User: The target is a putative nucleosome assembly protein (NAP) from Piroplasmida, possibly just one domain of it.

Target sequence: MKRNHDNAGTSNDSATNSSEATNNPLLPYISEFDEVQKKLLSLDEECANEQMNLQRKFDKKKQPFFDKRQEIIDKIPGFWCKALTHHPALSYLTSADLPVLEHLKSIQLFDNLDNNGSYKLTLNFTDKAKEYMSPLSLTKHVVFDLNKESVKECTKITWKPGKSPVEEALKARKNDKCIDWSLFEWFTEDEWLNRPDVGEIIRREIWHAPLAYYMDTVSIDYFDDEYDMIDDEDDM

Starting minibinder: SRELRRFIKLIKQLIKNIARLEEQVANGAEDSEILKVIIEQLLDQLPHVLFDFPRFLHNSAKMYREDPGEFYDFMFRDP

Predicted structure:
Amino acid sequence: MKRNHDNAGTSNDSATNSSEATNNPLLPYISEFDEVQKKLLSLDEECANEQMNLQRKFDKKKQPFFDKRQEIIDKIPGFWCKALTHHPALSYLTSADLPVLEHLKSIQLFDNLDNNGSYKLTLNFTDKAKEYMSPLSLTKHVVFDLNKESVKECTKITWKPGKSPVEEALKARKNDKCIDWSLFEWFTEDEWLNRPDVGEIIRREIWHAPLAYYMDTVSIDYFDDEYDMIDDEDDM
Amino acid sequence: SRELRRFIKLIKQLIKNIARLEEQVANGAEDSEILKVIIEQLLDQLPHVLFDFPRFLHNSAKMYREDPGEFYDFMFRDP
């Protein structure tokens, strides 16, 4: 029934075997197996690091073509606003986000900055967004240490009075427990676990297939709704 | 495990969407030229997701070796 690994506290350098207790033919060799296993793990580590270095090399080679892609996008009104708001996980954005997102001109992704997958995103807005916020170039640098996330740099947004979609979303959640949220909360230090990870959505999905989201061609009808907003702990 | 489930669902969703759009093109959808470009973008997204997942698993194994309690909390225990 219940299986615990409590015997992990027993040291293996003890001479605990009696002549009758020496029943497993592996026991005399288990230390040698462990030494070989450590060497195999070291080679796995080297292989993983070389794969990550190779990916980073070609990500750099792709950058001029992503720049050319943005030049095309610059000719299409509201491109990134539509691509973001068509994403299934971003369907609960507060309506106060839309007037600001309409002025989103470009997205810059600096992916795979190290072997742990650290990345940086910059959102650039046109001058028309000045009536809502400053600065107009918003950057967040996310760093990973063995999958543990931290933030190295993050633009602090100064909102014009009465113009903050972040404040509107916080008020809505405090007063009636609705799940509305602002995309711009991703630039705050607030740790609300039910909020979708905007950086991961952009980095893994929208960045690579922007036309799919702009044209609203991505569906989750054949998958569980959990991808959209169903967190494991939503009902607590 | 929240990240683990996210990777699995992302891969499943991506494959399903590619298959659905390929069927629409095969059936003569009016926007076939646009759909073909979209399919190529989704096909390029797939290897990037598949690259990220092994890295996540590799780093998770390293976390276990350094601190099994932290690994358990990160991978299996919900907040």
């Amino acid at each position: 029934m219940k299986r615990n690994h409590d015997n992990a506290g027993t040291s293996n350098d003890s001479a605990t075997n009696s002549s009758e207790a020496t029943n497993n033919p592996l026991l005399p060799y288990i230390s040698e197996f462990d030494e070989v296993q450590k060497k195999l793990l070291s080679l796995d580590e080297e292989c993983a690091n070389e794969q990550m270095n190779l990916q980073r090399k070609f990500d750099k080679k792709k950058q001029p073509f992503f720049d050319k892609r943005q030049e095309i996008i610059d000719k299409i009104p509201g491109f990134w606003c539509k691509a973001l708001t068509h994403h299934p996980a971003l369907s609960y954005l507060t309506s106060a986000d839309l007037p600001v997102l309409e002025h989103l001109k470009s997205i810059q992704l600096f992916d795979n900055l190290d072997n742990n997958g650290s990345y940086k995103l910059t959102l650039n807005f046109t001058d028309k967004a000045k009536e809502y916020m400053s600065p107009l170039s918003l950057t967040k640098h996310v760093v990973f240490d063995l999958n543990k996330e931290s933030v190295k740099e993050c633009t602090k947004i100064t909102w014009k009075p009465g113009k903050s979609p972040v404040e509107e979303a916080l008020k809505a959640r405090k007063n009636d427990k609705c799940i509305d949220w602002s995309l711009f909360e991703w630039f705050t230090e607030d740790e609300w676990l039910n909020r979708p990870d905007v950086g991961e959505i952009i980095r893994r999905e929208i960045w690579h297939a922007p036309l799919a989201y702009y044209m609203d061609t991505v569906s989750i009808d054949y998958f569980d709704d959990e991808y959209d907003m169903i967190d494991d702990e939503d009902d607590m | 495990s929240r990240e683990l489930r996210r990777f699995i669902k992302l891969i499943k969703q991506l494959i399903k969407n590619i298959a659905r759009l390929e069927e629409q093109v095969a059936n003569g959808a009016e926007d076939s030229e646009i759909l073909k470009v979209i399919i190529e973008q989704l096909l390029d997204q797939l290897p990037h997701v598949l690259f990220d997942f092994p890295r996540f698993l590799h780093n998770s194994a390293k976390m276990y070796r350094e601190d099994p309690g932290e690994f358990y909390d990160f991978m299996f225990r919900d907040p």

Where does the binder sit?

Expert: Its first two helices meet the target's E200–M215 region and the following loop. Helix 2 continues across the target's E45–K62 helix to its N112–G117 and D145–K148 segments. All structures and binding effects here are computed predictions, with no experimental measurements behind them. Residues are the binder's unless assigned to the target.

User: What does Q45M do?

Expert: Predicted binding is essentially unchanged. This helix 2 methionine still lies against target E205 and H208, but loses glutamine's hydrogen bond to the target's R204 backbone, which seems dispensable. The starting sequence remains the working design.

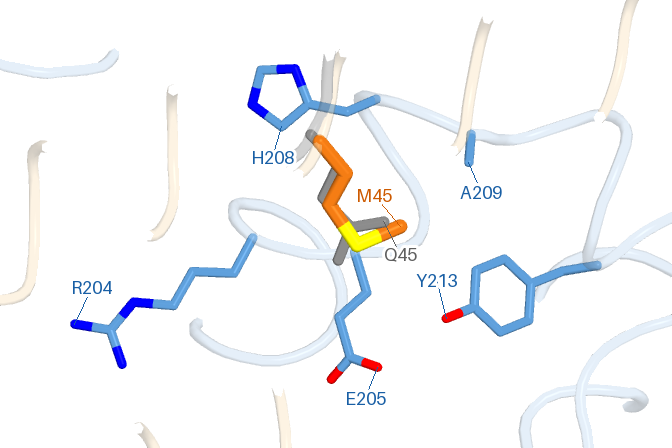
Q45M beside target R204, E205 and H208, with the old side chain gray, the new orange and target residues blue. Throughout, dashed lines are the polar contacts of just the one model drawn; some don't hold up in repeat predictions, and the text doesn't count them.

User: And D44P?

Expert: It is strongly disfavored by the calculation. D44 only grazes target K62 and H208, yet the variant cannot be placed reliably. Proline lacks a backbone NH and probably disrupts helix 2.

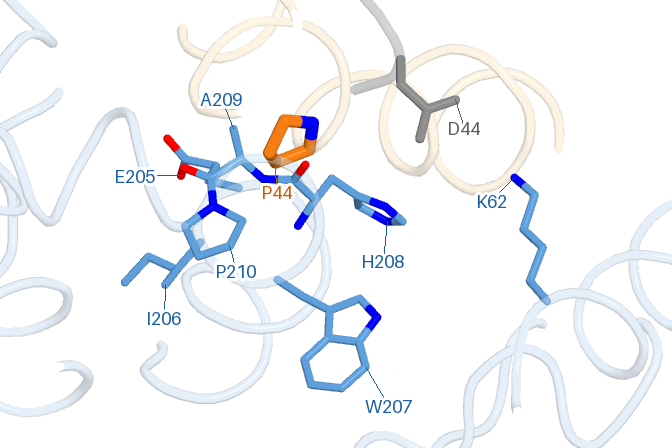
D44P, overlaid on the earlier pose, near target K62 and H208.

User: What about F7L/Q41I/D52Y/R65T?

Expert: Predicted binding is greatly reduced, with no dependable pose. The mutations replace F7's ring and D52's salt bridge at target R204, Q41's hydrogen bond to the target's L211 backbone, and R65, which skims target L41. Their effects cannot be separated.

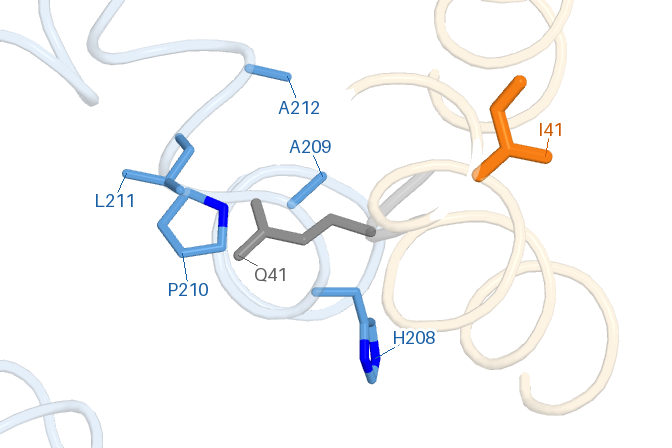
Q41I, overlaid on the earlier pose, near target A209, P210 and L211.

User: How does K12A/I38A/D78N/P79I fare?

Expert: It is far inferior by the score. I38 nestles among target L211, A212 and M215, whereas alanine reaches only target A212 and T217. The other positions have little contact, so lost hydrophobic packing is a plausible, unproven cause.

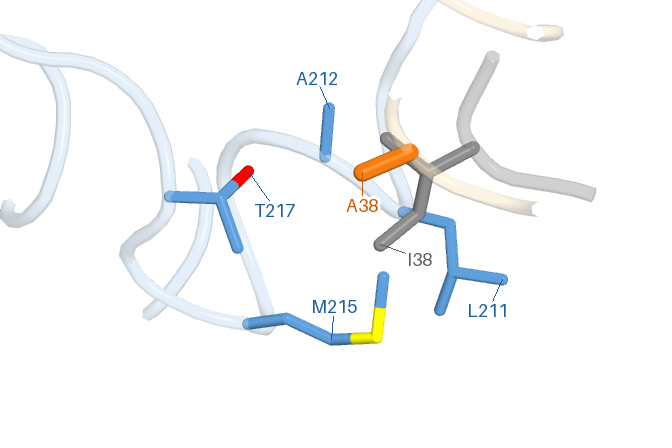
I38A beside target L211, A212, M215 and T217.

User: And Q13D/R55Q?

Expert: The pair is predicted to bind much more weakly. In helix 1, position 13 loses target I220 and Y227. In helix 2, position 55 trades its hydrogen bond to target N112 for one to target Q51, and leaves target N116 and G117. N59 also loses its bond to target N116.

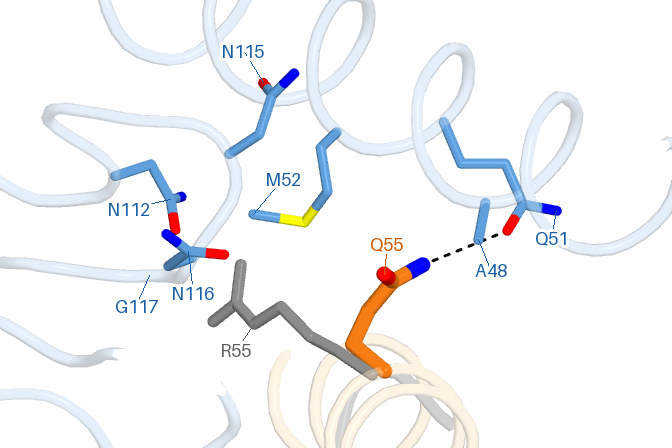
Q13D's partner mutation, R55Q, beside target Q51, M52, N112 and N116.

User: What happens with K16M?

Expert: It is predicted to diminish binding. K16 has no stable partner, and methionine merely brushes target D221. Hydrogen bonds from Q45 and H58 disappear elsewhere. A positive charge may suit this acidic target loop better.

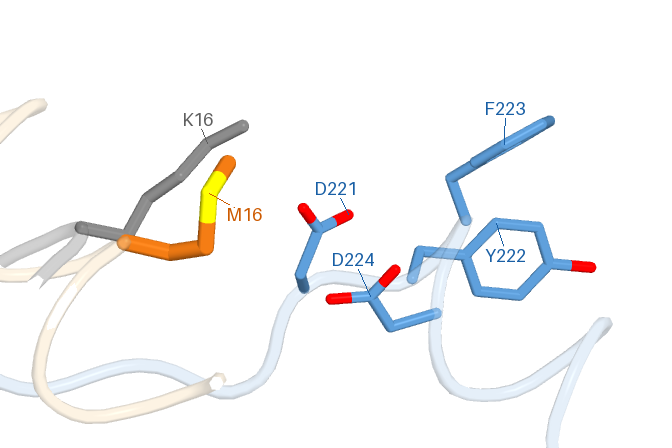
K16M near target D221 and D224.

User: And P79E?

Expert: The calculation rates it about level. The terminal proline hardly reaches target L193, and glutamate finds no partner. A salt bridge appears between K16 and target D221, but the working design stays.

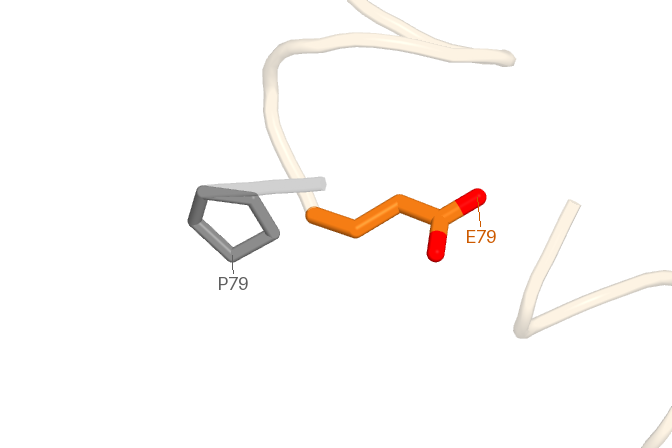
P79E, with the old binder overlaid on the new pose and no target residue close enough to draw.

User: What about R55E?

Expert: Predicted binding is sharply reduced, and the pose becomes uncertain. R55 sits near positive target R203, so reversing its charge might look helpful. However, glutamate cannot donate a hydrogen bond to target N112 and has less reach toward target N116, which may matter more.

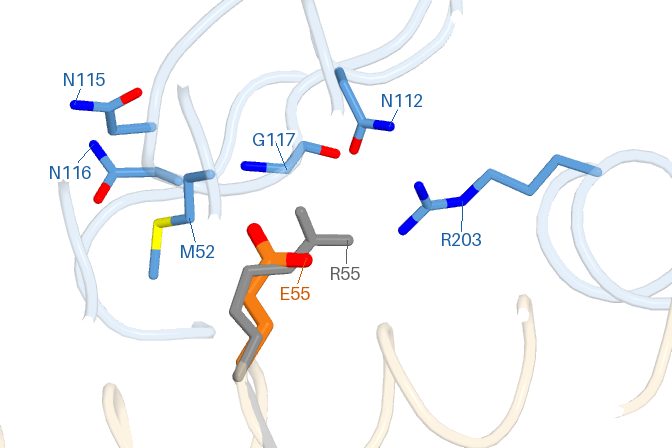
R55E near target N112, N116 and R203.

User: How does R6Y/Q13D/Q41E/Q45M compare?

Expert: Predicted binding is improved, making this the working design. R6 only skims target E200, while tyrosine rests against target R204 and hydrogen-bonds to target E205. E41 bonds to the target backbone at A212 as well as L211, and M45 adds target A209. D13 sits near like-charged target D224. Since Q45M alone is neutral, Y6 and E41 are plausible contributors, though neither is isolated.

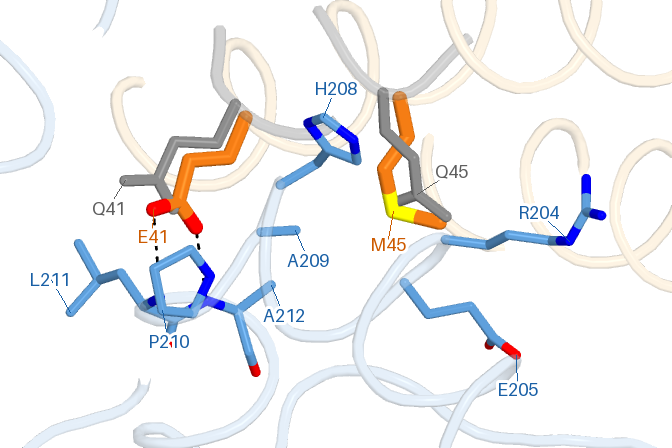
Q41E and Q45M beside target E205, H208, A209, L211 and A212.

User: And K12R/K16A/F56G/H58N?

Expert: This variant is inferior by the score. R12 takes over K16's salt bridge to target D224. G56 keeps a backbone hydrogen bond to target N147 but has no ring to lay against it, and N58 loses target E45. The lost helix 2 packing may be responsible.

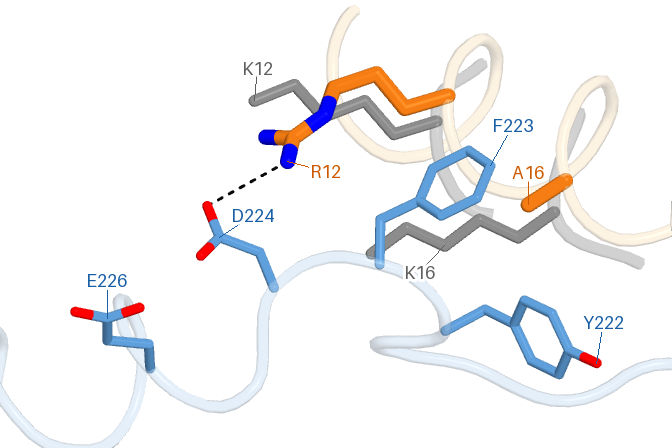
K12R and K16A near target D224.

User: What about R20E/F51Y/R55P/S60I?

Expert: It is predicted to bind far more weakly. R20, R55 and S60 lose hydrogen bonds to target T217, N112 and N147, respectively. Y51 largely gives up phenylalanine's contacts with target Q51, M52 and Q55. Proline may also distort helix 2.

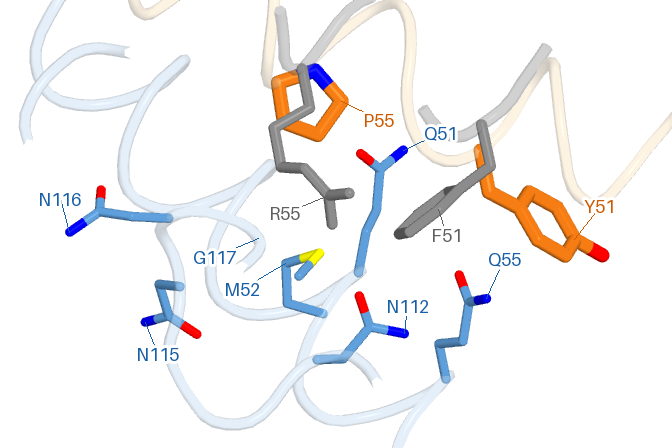
R55P and F51Y beside target M52, Q55 and N112.

User: What does R55Q do alone?

Expert: Predicted binding is roughly unchanged, so the working design keeps arginine. Glutamine retains target M52 while losing target N112 and N116, so those contacts are not essential here. The working design already has D13, suggesting that the earlier Q13D/R55Q penalty depends on the surrounding sequence.

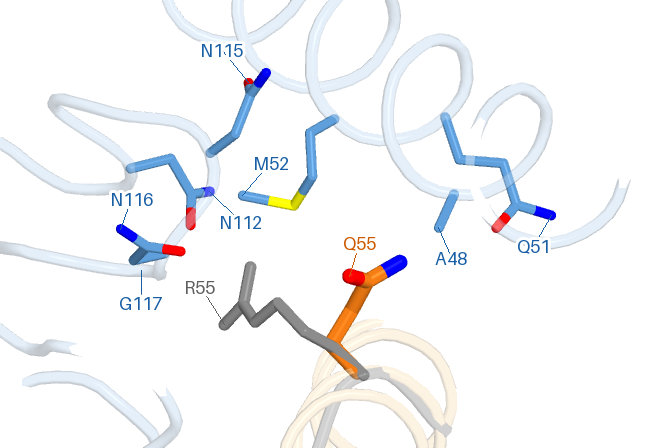
R55Q beside target M52, N112 and N116.

User: And K16Y/F51P?

Expert: The pair is heavily disfavored by the calculation. Y16 exchanges the salt bridge to target D224 for contact with target I220 and D221. P51 keeps target Q55 but loses target Q51 and M52. Losing the ring and straining helix 2 could both contribute.

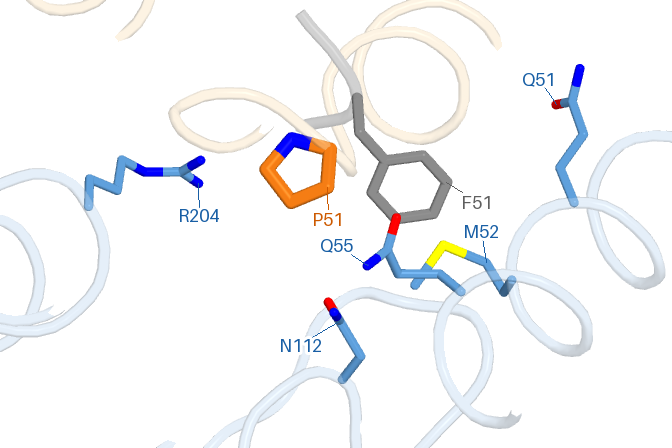
F51P beside target Q51, M52 and Q55.

User: How about R20Y/L42I/F56Y/M63Q?

Expert: Predicted binding is reduced. I42 and Y56 preserve their contacts with target A212 and N147, respectively. Y20 loses the hydrogen bond to the target's T217 backbone, and Q63 bonds to target N147 but leaves target K148. Positions 20 and 63 are therefore the likelier causes.

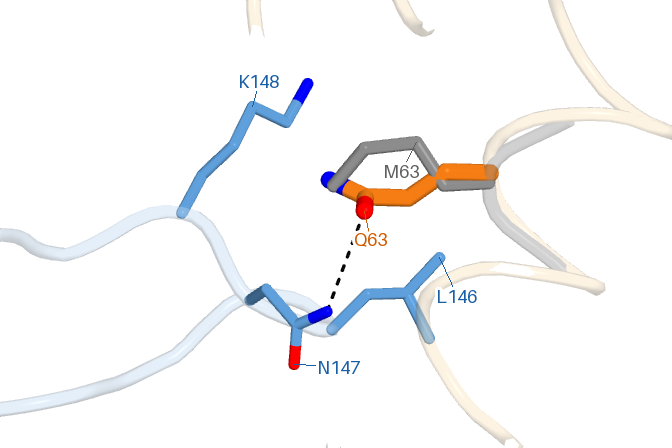
M63Q beside target L146, N147 and K148.

User: And E3M/E66R?

Expert: These mutations are predicted to boost binding and join the working design. E3 has no lasting contact, whereas methionine leans on target E200. E66 scarcely meets target L146, while arginine forms a salt bridge with target D145. Both remove negative charge near acidic target residues, which may help.

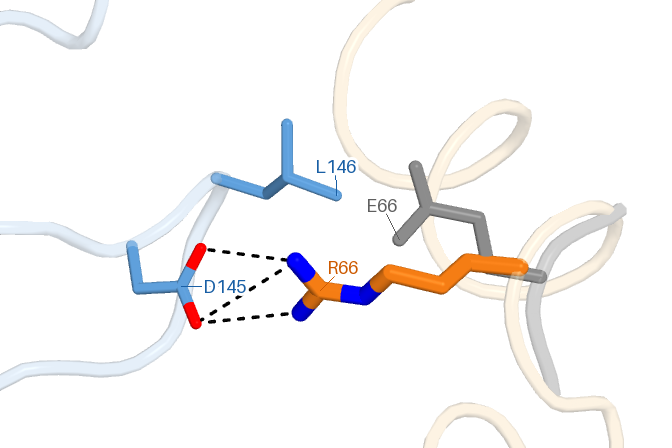
E66R beside target D145 and L146.

User: What about K9R/L10P/R66N/P79K?

Expert: The variant is predicted to bind more weakly. R9 gains target Y227 and K79 gains target L193, but N66 loses the salt bridge to target D145, and P10 loses target E205. Nearby R2, M3 and Y6 also shed contacts, consistent with proline disturbing helix 1.

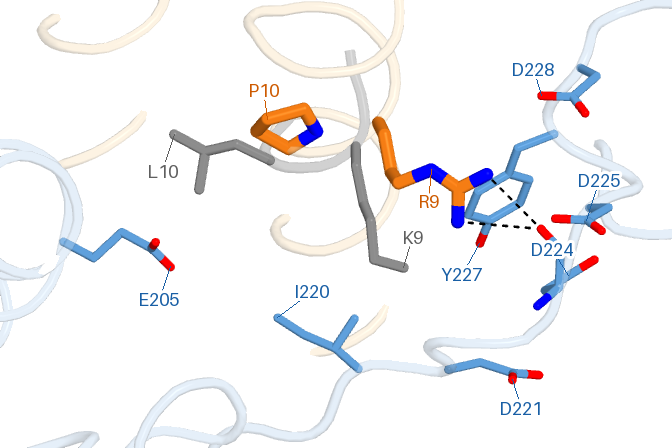
K9R and L10P near target E205, I220 and Y227.

User: And P54G?

Expert: It is superior by the score and becomes the working design. Neither residue makes steady target contact, so the effect is probably indirect. Removing proline may relax helix 2, where R55 gains target G117, K62 gains packing against target E45, and M63 gains target K148.

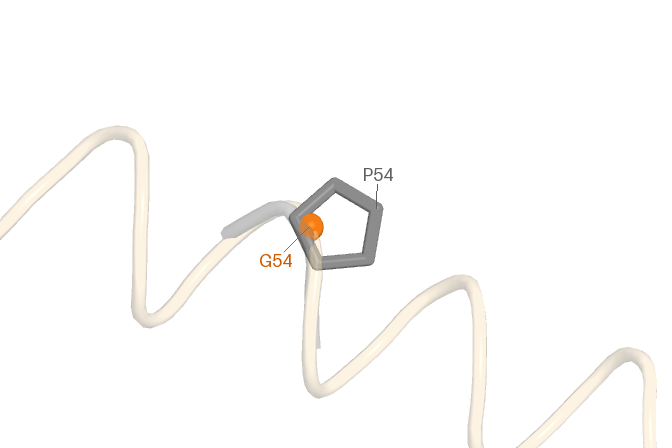
P54G, with no target residue close enough to draw.

User: Which design is best overall?

Expert: The one carrying E3M/R6Y/Q13D/Q41E/Q45M/P54G/E66R is far superior to the start by the score, and its predicted interface is confident.

Final sequence: SRMLRYFIKLIKDLIKNIARLEEQVANGAEDSEILKVIIEELLDMLPHVLFDFGRFLHNSAKMYRRDPGEFYDFMFRDP

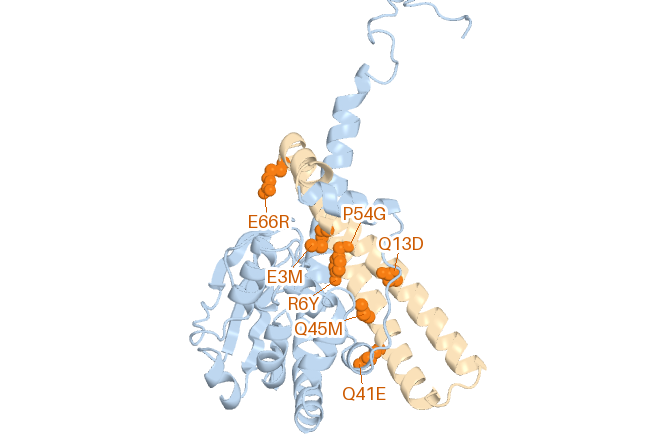
The final complex, with the target pale blue, the binder pale orange and changed side chains as orange spheres.

User: What does this target want from a binder?

Expert: The predictions favor aromatics at 6 and 7 and an acidic D52 around target R204, a bulky hydrophobe at 38 against target L211–M215, and a backbone-binding glutamate at 41. They also favor keeping F51 against target M52, and F56, S60 and M63 around target N147. Positive side chains suit 16 and 66, facing target aspartates, and 20, facing the target's T217 backbone. Much of this rests on combined mutations.

Position 45 accepts glutamine or methionine, and 55 accepts arginine or, in one background, glutamine. The calculations argue against glutamate at 55 and proline within the binding helices, even where it hardly meets the target.